Client: An arginine on a loop stands out at this site, with acidic antibody side chains paired against it. It belongs to the target, Immunity protein 35 of a polymorphic toxin system from Pseudonocardiaceae.

The target sequence is: MTDEEREWVAEEAPRMFAVVERDPEFQVAAWGLAFEDSAQVVSEDGTVRMNLQGPESCLHLFRGSELMWLDDVPHVPAACLPDHQVRPG

The starting antibody Fv is: VH: QVQLVQSGAEVKKPGSSVKVSCKASGGFIRNHLHSWVRQAPGQGLEWMGWILLLYGAFNYAQKFQGRVIITADESSNTAYMELNSLKSEDTAVYYCAKESSDGDDDDTDISDTYIDIWGQGTMVTVSS VL: DIVLTQTPLSLPVSLGDQASISCRSSQSIVSSYGDELLHWYLQKPGQSPKLLIYKASNRFSGVPDRFSGSGSGTDFTLKISRVEAEDLGVYFCSQTTRYGRITFGAGTKLELK

The predicted pose of the binder on its target:
């Protein structure tokens, strides 16, 4: 797998997002992939799949939620994080 | 007061498909989750999936993923459940159902609903 | 998946008896607003199920006062203070997950001795 092949696949990827809830505590409700005319959404535990018309539908289906677009999150290698390397999932 | 009226009983051969209709009156299907639940003879209840037409959302139980298609038609106020590749184990009464959510919210929180109205059921028999 | 375990599976009674039906969930079923997402249905012979109790303890419209629901966390109970003939049938507990999935208990048949 060349670096050019990896880069091309990354550029073609659909945008990834999380559905997050803040009350009663901060948590992820679902993970999603955004396509032009749809969103494919899976519950954070992986057991439920939802085929939505778009990412914004999540805001009506999960009361008090918001979208977090993951392509805006900086990459920080786990080796650079003193106490962050132990994360579920 | 919402009422759900389903299409009549069907006899099918293994490998074929069935499409059950569920016409709503006294309310609009667009605004509510509509679930399908089946019950094999002498058995318990098994949830198959739901549709919420307003947001273009639907969810299928894992057991039926790839075989079930749940749709709705706003103009006829009718929901549909299609089950493909029928087997003898699919012999059951199929219920459509309407869900409700509590409160005065303008949102439909899918994790905060319950079935309040059931259709009369449609017997589907799958036999050679 | 969440499993709902109902006990007993068969409950023979005389009319006028108190009846108690248990439903245990394999995990907690609480909404983001603190509501217990467990519901009770009665299916009379040859009929569709009908809602009795929603969110553990709320009687649905038209349900007589002799029906009550209680419980929290994983353990829930439906009680009938004085069984009448119209109460006979199969009782199902049900839960809704935070993702709209629905699971049913196996049912408890309330029947005359």
């Amino acid at each position: 797998m060349t670096d050019e092949e990896r880069e091309w696949v990354a550029e073609e990827a659909p945008r990834m997002f999380a559905v997050v809830e803040r009350d009663p505590e901060f948590q992820v409700a679902a993970w999603g992939l955004a396509f032009e005319d749809s969103a494919q959404v899976v519950s954070e535990d992986g057991t439920v799949r939802m085929n939505l018309q778009g990412p914004e539908s999540c805001l009506h289906l999960f009361r008090g939620s918001e979208l977090m677009w993951l392509d805006d999150v900086p990459h920080v290698p786990a080796a650079c994080l003193p106490d962050h390397q132990v994360r579920p999932g | 007061q919402v009422q759900l009226v389903q299409s009549g009983a069907e006899v099918k051969k293994p490998g074929s498909s069935v499409k059950v209709s569920c016409k709503a009156s006294g309310g609009f299907i667009r605004n509510h989750l509509h679930s399908w639940v089946r019950q094999a003879p002498g058995q318990g209840l098994e949830w198959m999936g739901w549709i919420l037409l307003l947001y273009g959302a639907f969810n299928y139980a894992q057991k039926f993923q790839g075989r079930v298609i749940i749709t709705a038609d706003e103009s006829s106020n009718t929901a549909y459940m299609e089950l493909n590749s029928l087997k003898s184990e699919d012999t059951a009464v199929y219920y459509c159902a309407k869900e409700s959510s509590d409160g005065d919210d303008d949102d439909t929180d899918i994790s905060d609903t319950y079935i309040d109205i059931w259709g009369q059921g449609t017997m589907v028999t799958v036999s050679s | 998946d969440i499993v709902l375990t109902q006990t007993p599976l068969s409950l023979p009674v005389s009319l006028g008896d108190q009846a108690s039906i248990s439903c245990r969930s394999s995990q907690s079923i609480v909404s983001s607003y603190g509501d217990e997402l467990l519901h009770w249905y009665l299916q009379k012979p040859g009929q569709s199920p009908k809602l009795l109790i929603y969110k553990a303890s709320n009687r649905f419209s038209g349900v007589p006062d002799r029906f009550s629901g209680s419980g929290s966390g994983t353990d829930f109970t439906l009680k009938i203070s004085r069984v009448e003939a119209e109460d006979l049938g199969v009782y199902f507990c049900s839960q809704t997950t935070r993702y709209g999935r629905i699971t049913f208990g196996a049912g408890t048949k309330l029947e005359l001795k």

Consultant: That is Arg63, numbering sequentially along each chain. Binder residues carry HC or LC, for heavy or light chain, and unlabelled residues are the target's. Each step edits the parent, the best design so far. All structures and interface effects here are computed, not measured.

Client: Is binding diminished in the HC N59L variant?

Consultant: No, predicted binding is about the same. The asparagine in CDR-H2 rests against Val48. Leucine, similar in size but nonpolar, keeps that contact and adds Thr47, with no clear benefit. The parent stays.

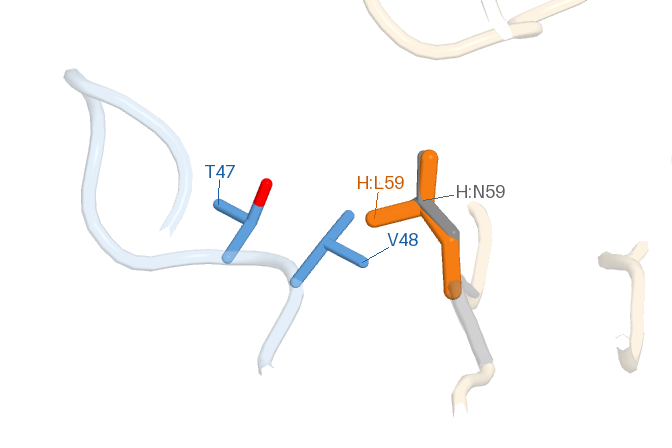
HC N59L near Thr47 and Val48, with the old binder laid onto the new pose, the old side chain gray, the new one orange and target residues blue. Dashes in these pictures mark polar contacts in a single prediction; a bond that most other predictions lack is treated as absent in the text.

Client: Is the effect of HC A57L + HC F58Y + LC Y33R + LC Y99H on affinity positive, negative, or null?

Consultant: Strongly negative in the prediction, so the parent stays. In the parent, HC Ala57 and HC Phe58 graze the target, LC Tyr33 hydrogen-bonds to Arg63, and LC Tyr99 covers a patch including Ala29, Val48 and Phe62. The variant cannot be placed reliably. Charge repulsion near Arg63 is plausible, but no single edit can be blamed.

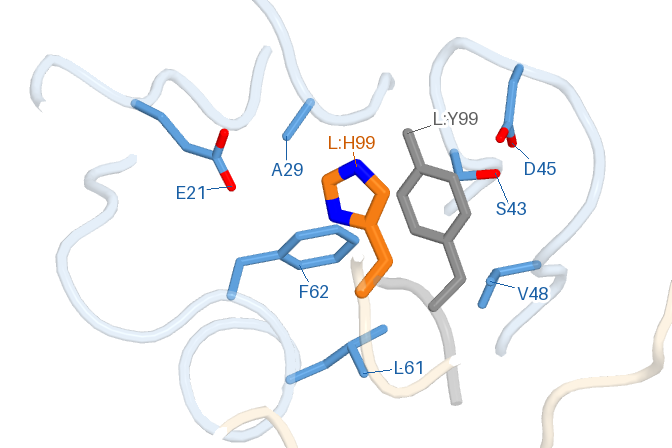
LC Y99H, with target residues including Ala29, Val48 and Phe62.

Client: LC Y33F: keep or toss, binding-wise?

Consultant: Either, as modelled binding hardly moves, and the parent stays. Removing the hydroxyl in CDR-L1 costs the hydrogen bond to Arg63, but the ring still meets that residue and adds Gly64. A new salt bridge from LC Asp35 to Arg63 may compensate.

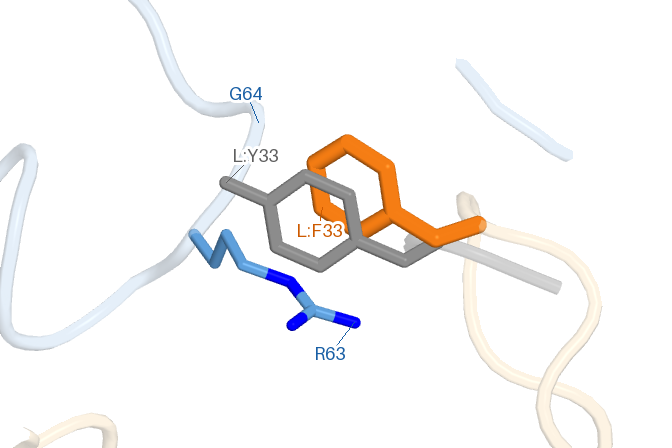
LC Y33F beside Arg63 and Gly64, with the old binder laid onto the new pose.

Client: Identify the impact of HC L52S + HC F58G + HC D109V + LC R98Y on binding strength.

Consultant: Predicted strength falls sharply, and none is kept. The edits remove the charges behind the HC Asp109 salt bridge to Arg63 and the LC Arg98 bridge to Glu21, and shrink lightly touching CDR-H2 side chains. With no dependable pose, the cause remains unresolved.

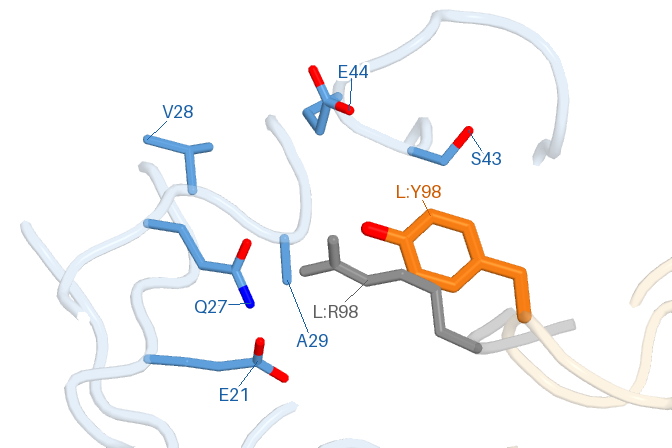
LC R98Y near Glu21, Gln27 and Ala29, with the variant laid onto the earlier pose.

Client: Does HC D109F diminish binding?

Consultant: No, predicted binding is enhanced, and this becomes the parent. The aspartate in CDR-H3 engages only Arg63, while phenylalanine lies along His60, Leu61, Phe62 and Arg63. Broad aromatic contact apparently outweighs the lost salt bridge.

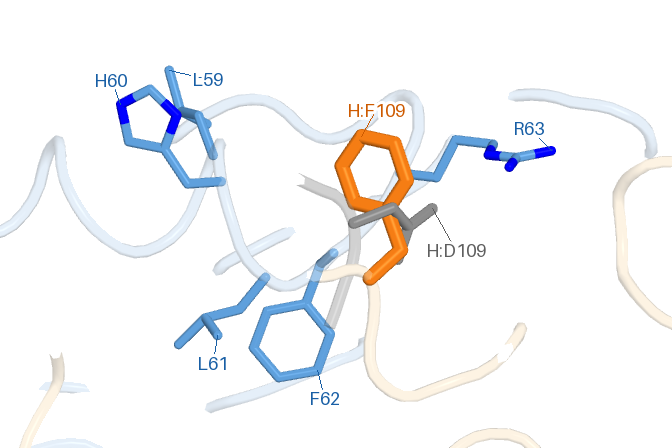
HC D109F beside the target stretch from Leu59 to Arg63.

Client: Is HC T108V positive, negative, or null for affinity?

Consultant: Positive, as computed, and it is carried forward. Both residues make the same main-chain hydrogen bond with His60, so their contacts don't explain the gain. Swapping a hydroxyl for a methyl may make the position easier to bury.

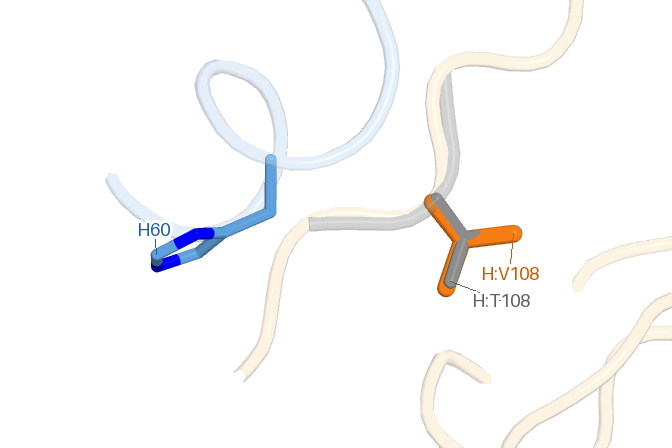
HC T108V beside His60.

Client: Keep or toss LC Y99W?

Consultant: Either; expected binding is similar, so the parent stays. The CDR-L3 tyrosine now contacts Ser43, Glu44, Asp45 and Phe62. The larger tryptophan adds Ala29 but loses a hydrogen bond to Glu44, perhaps an even trade.

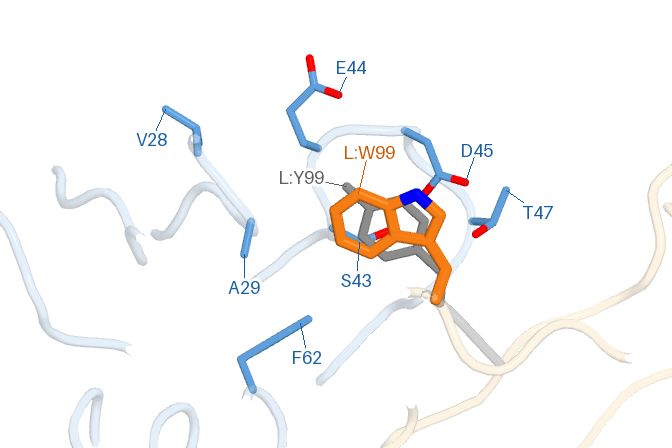
LC Y99W near Ala29, Ser43, Glu44, Asp45 and Phe62.

Client: What is the impact of HC L52V on binding strength?

Consultant: Essentially none is predicted. Leucine only brushes Leu61, whereas the shorter, beta-branched valine settles against it. That nonpolar contact brings no clear advantage, and the parent is unchanged.

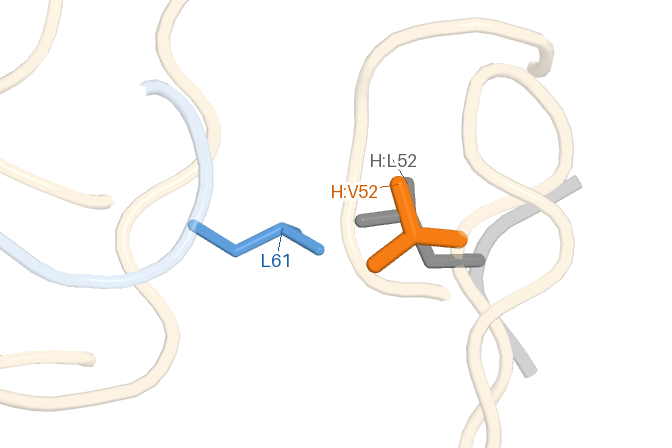
HC L52V beside Leu61.

Client: Is binding diminished with LC S32H?

Consultant: No, it is modelled as about equal. Serine touches Pro24, while histidine also hydrogen-bonds to Glu21, Gln27 and the Asp23 backbone. Those bonds may merely replace bonds to water. The parent stays.

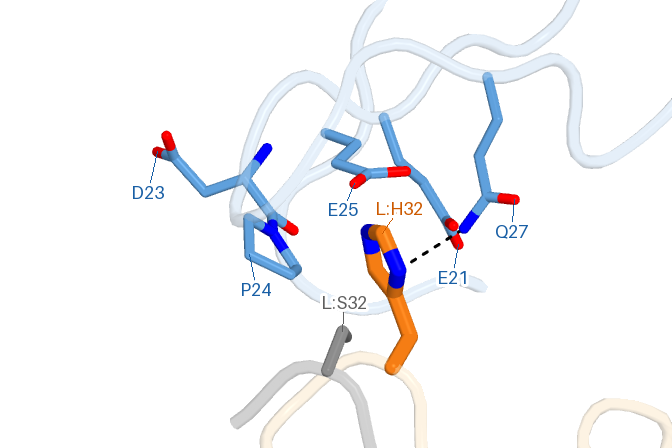
LC S32H near Glu21, Asp23, Pro24 and Gln27.

Client: Is the effect of LC S32N positive, negative, or null?

Consultant: Null, by prediction. Asparagine retains the Pro24 contact, and its amide reaches the Asp23 backbone. Extra polar contact here again leaves the parent in place.

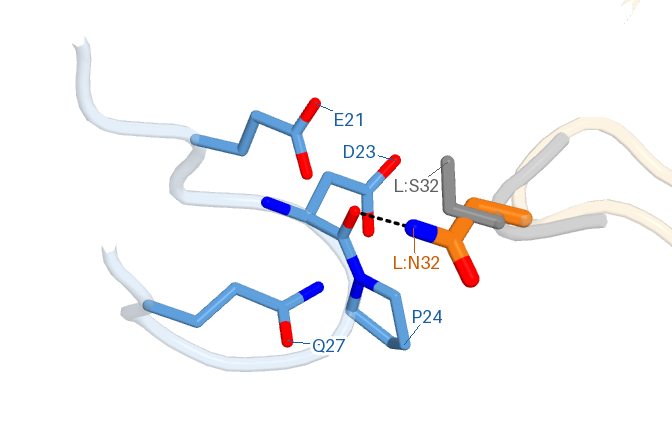
LC S32N near Asp23 and Pro24.

Client: HC I110G: keep or toss?

Consultant: Toss; predicted binding is far worse. Isoleucine leans on Phe62 and pairs its backbone with that of Leu61. Glycine holds no lasting contact, and the hydrogen bonds from HC Asp107 and HC Val108 to His60 also go. The branched side chain probably anchors a stretch of CDR-H3 that flexible glycine loosens.

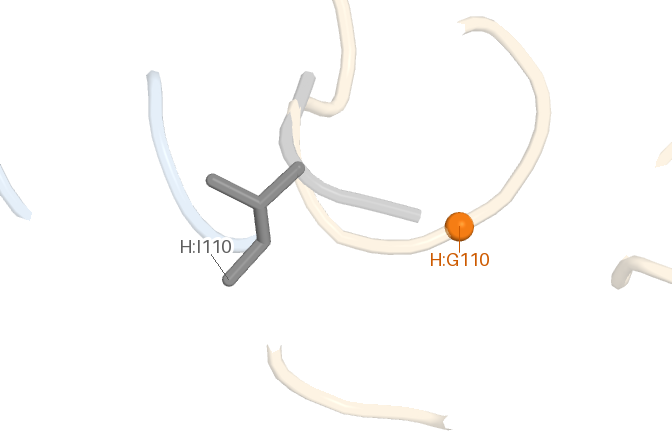
HC I110G, with the old binder laid onto the new pose and no target residue close enough to draw.

Client: Identify the impact of HC N59S.

Consultant: Computed binding strength increases, giving a new parent. Asparagine hydrogen-bonds to Thr47 and contacts both it and Val48. Serine keeps Val48 and bonds to the Thr47 backbone. Since leucine makes little difference here, a small polar side chain may simply fit more easily.

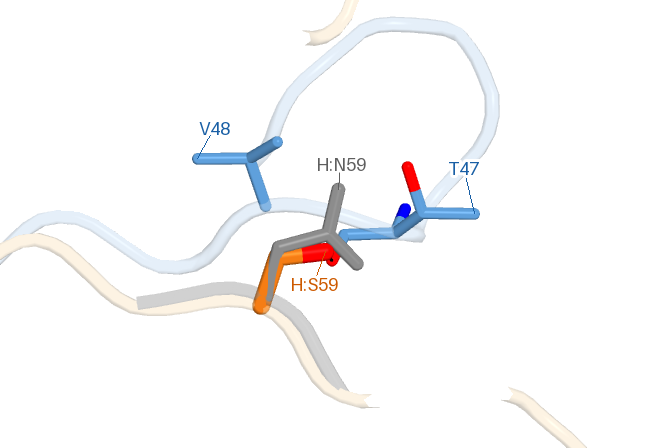
HC N59S beside Thr47 and Val48.

Client: Is binding diminished in the HC W50M variant?

Consultant: Yes, greatly, in the prediction, so tryptophan stays. Its ring presses against Val48, while methionine only skims the target's Met50. A flexible nonpolar chain seems a poor substitute for that broad, rigid surface.

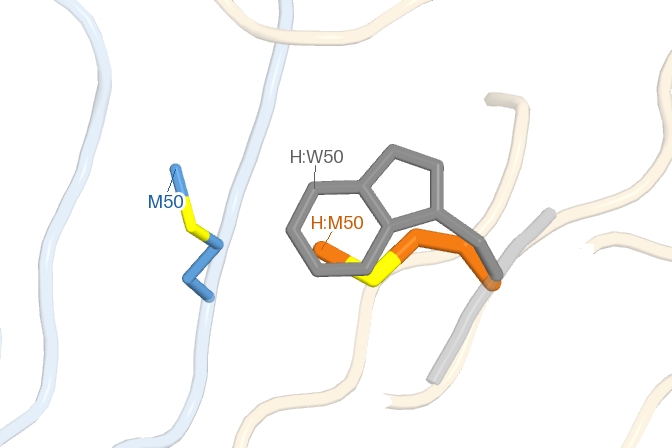
HC W50M near target Met50, with the old binder laid onto the new pose.

Client: Is LC S32D positive, negative, or null?

Consultant: Null, as modelled, and the parent stays. Serine now only grazes Asp23 and Pro24. Aspartate meets Pro24 but brings its negative charge near Glu21. With histidine and asparagine also neutral, this position looks tolerant.

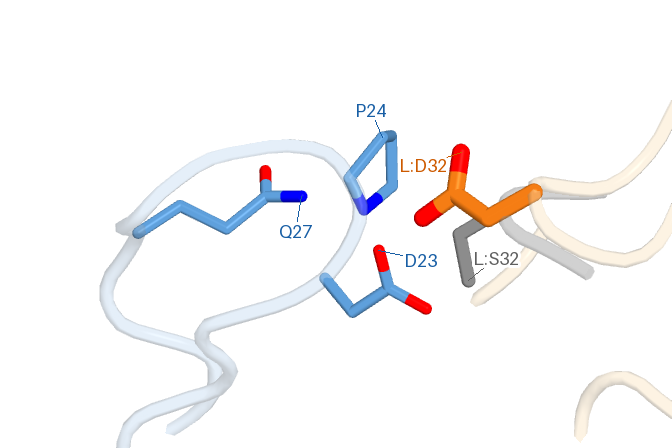
LC S32D near Asp23, Pro24 and Gln27.

Client: HC L52V + LC Y33N + LC Y99W + LC R101Q: keep or toss?

Consultant: Keep; predicted binding improves, and all four enter the parent. The pose shifts. LC Trp99 gives up the tyrosine's contacts with acidic Glu44 and Asp45, retains Ser43 and Phe62, and gains nonpolar Ala29, Ala30, Val48 and Met50. HC Val52 closes on Leu61, LC Gln101 meets Val48 where arginine meets Thr47, and LC Asn33 lets go of Arg63 and Gly64. HC Trp50 also moves from Val48 to Met50.

Better nonpolar burial may explain this step, but no edit earns individual credit. HC L52V and LC Y99W are each neutral alone on an earlier parent.

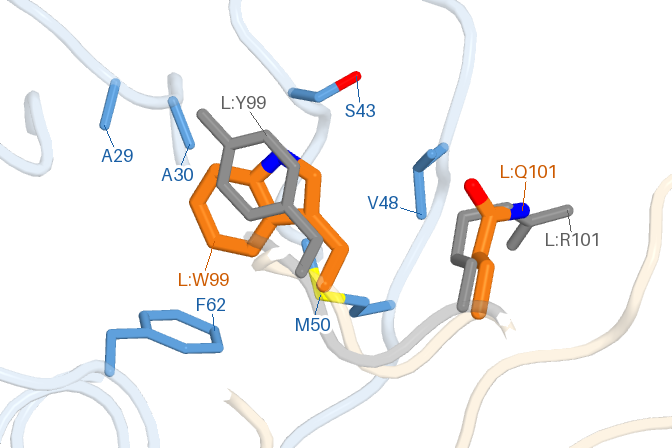
LC Y99W + LC R101Q near Ala29, Val48, Met50 and Phe62, with the old binder laid onto the new pose.

Client: What does HC A57V do to binding strength?

Consultant: It is predicted to drop steeply, so alanine stays. Alanine sits against Leu52, while valine meets Met50 and Leu61 instead. HC Val52 loses Leu61, and backbone hydrogen bonds from HC Leu54 to Gln53 and HC Ser111 to Arg63 disappear. The added bulk probably disturbs a close fit.

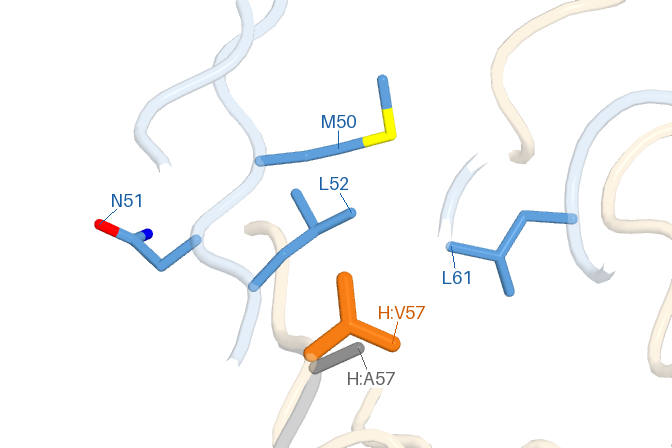
HC A57V near Met50, Asn51, Leu52 and Leu61.

Client: Does LC W99I diminish binding?

Consultant: Yes, modelled binding is much weaker, and the parent stays. Isoleucine retains Ser43, Val48, Met50 and Phe62 but misses Ala29 and Ala30, and some HC contacts with Leu52, Leu61 and Arg63 vanish. It is likely too small to span the patch as tryptophan does.

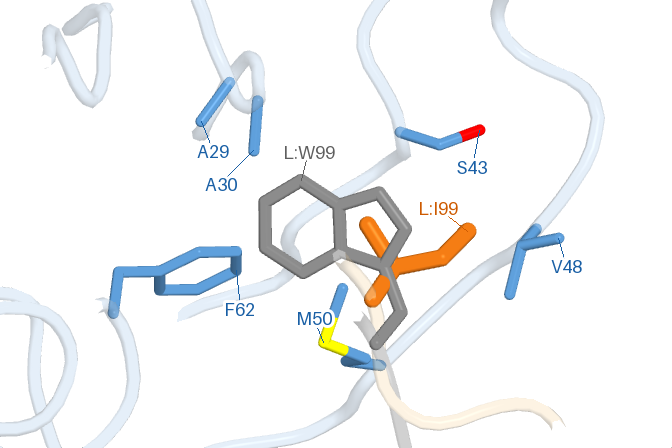
LC W99I near Ala29, Ala30, Val48, Met50 and Phe62.

Client: Which design is best overall?

Consultant: The current parent, predicted to bind far better than the start, with a confidently modelled interface. It carries HC L52V + HC N59S + HC T108V + HC D109F + LC Y33N + LC Y99W + LC R101Q.

Its sequence is: VH: QVQLVQSGAEVKKPGSSVKVSCKASGGFIRNHLHSWVRQAPGQGLEWMGWIVLLYGAFSYAQKFQGRVIITADESSNTAYMELNSLKSEDTAVYYCAKESSDGDDDDVFISDTYIDIWGQGTMVTVSS VL: DIVLTQTPLSLPVSLGDQASISCRSSQSIVSSNGDELLHWYLQKPGQSPKLLIYKASNRFSGVPDRFSGSGSGTDFTLKISRVEAEDLGVYFCSQTTRWGQITFGAGTKLELK

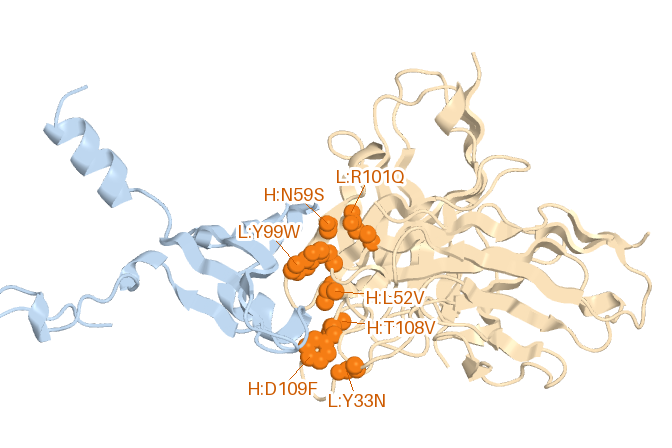
The final complex, with the target pale blue, the binder pale orange and side chains that differ from the start as orange spheres.

Client: What does this target want from a binder?

Consultant: The predictions favor nonpolar side chains in CDR-H3 along His60 to Arg63. HC Val108 and HC Ile110 pair with the target's backbone, and HC Phe109 covers the stretch. HC Asp102 and HC Asp112 form salt bridges with Arg63, as LC Arg98 does with Glu21, though no step isolates their worth.

They also favor large aromatics, HC Trp50 and LC Trp99, over the Val48 and Met50 region, and small residues in CDR-H2, HC Ala57 and HC Ser59. Extra polar contacts from LC position 32 bring no predicted gain. The predictions argue against giving up either tryptophan for a nonaromatic side chain, stripping HC Ile110 to glycine, or adding bulk at HC Ala57.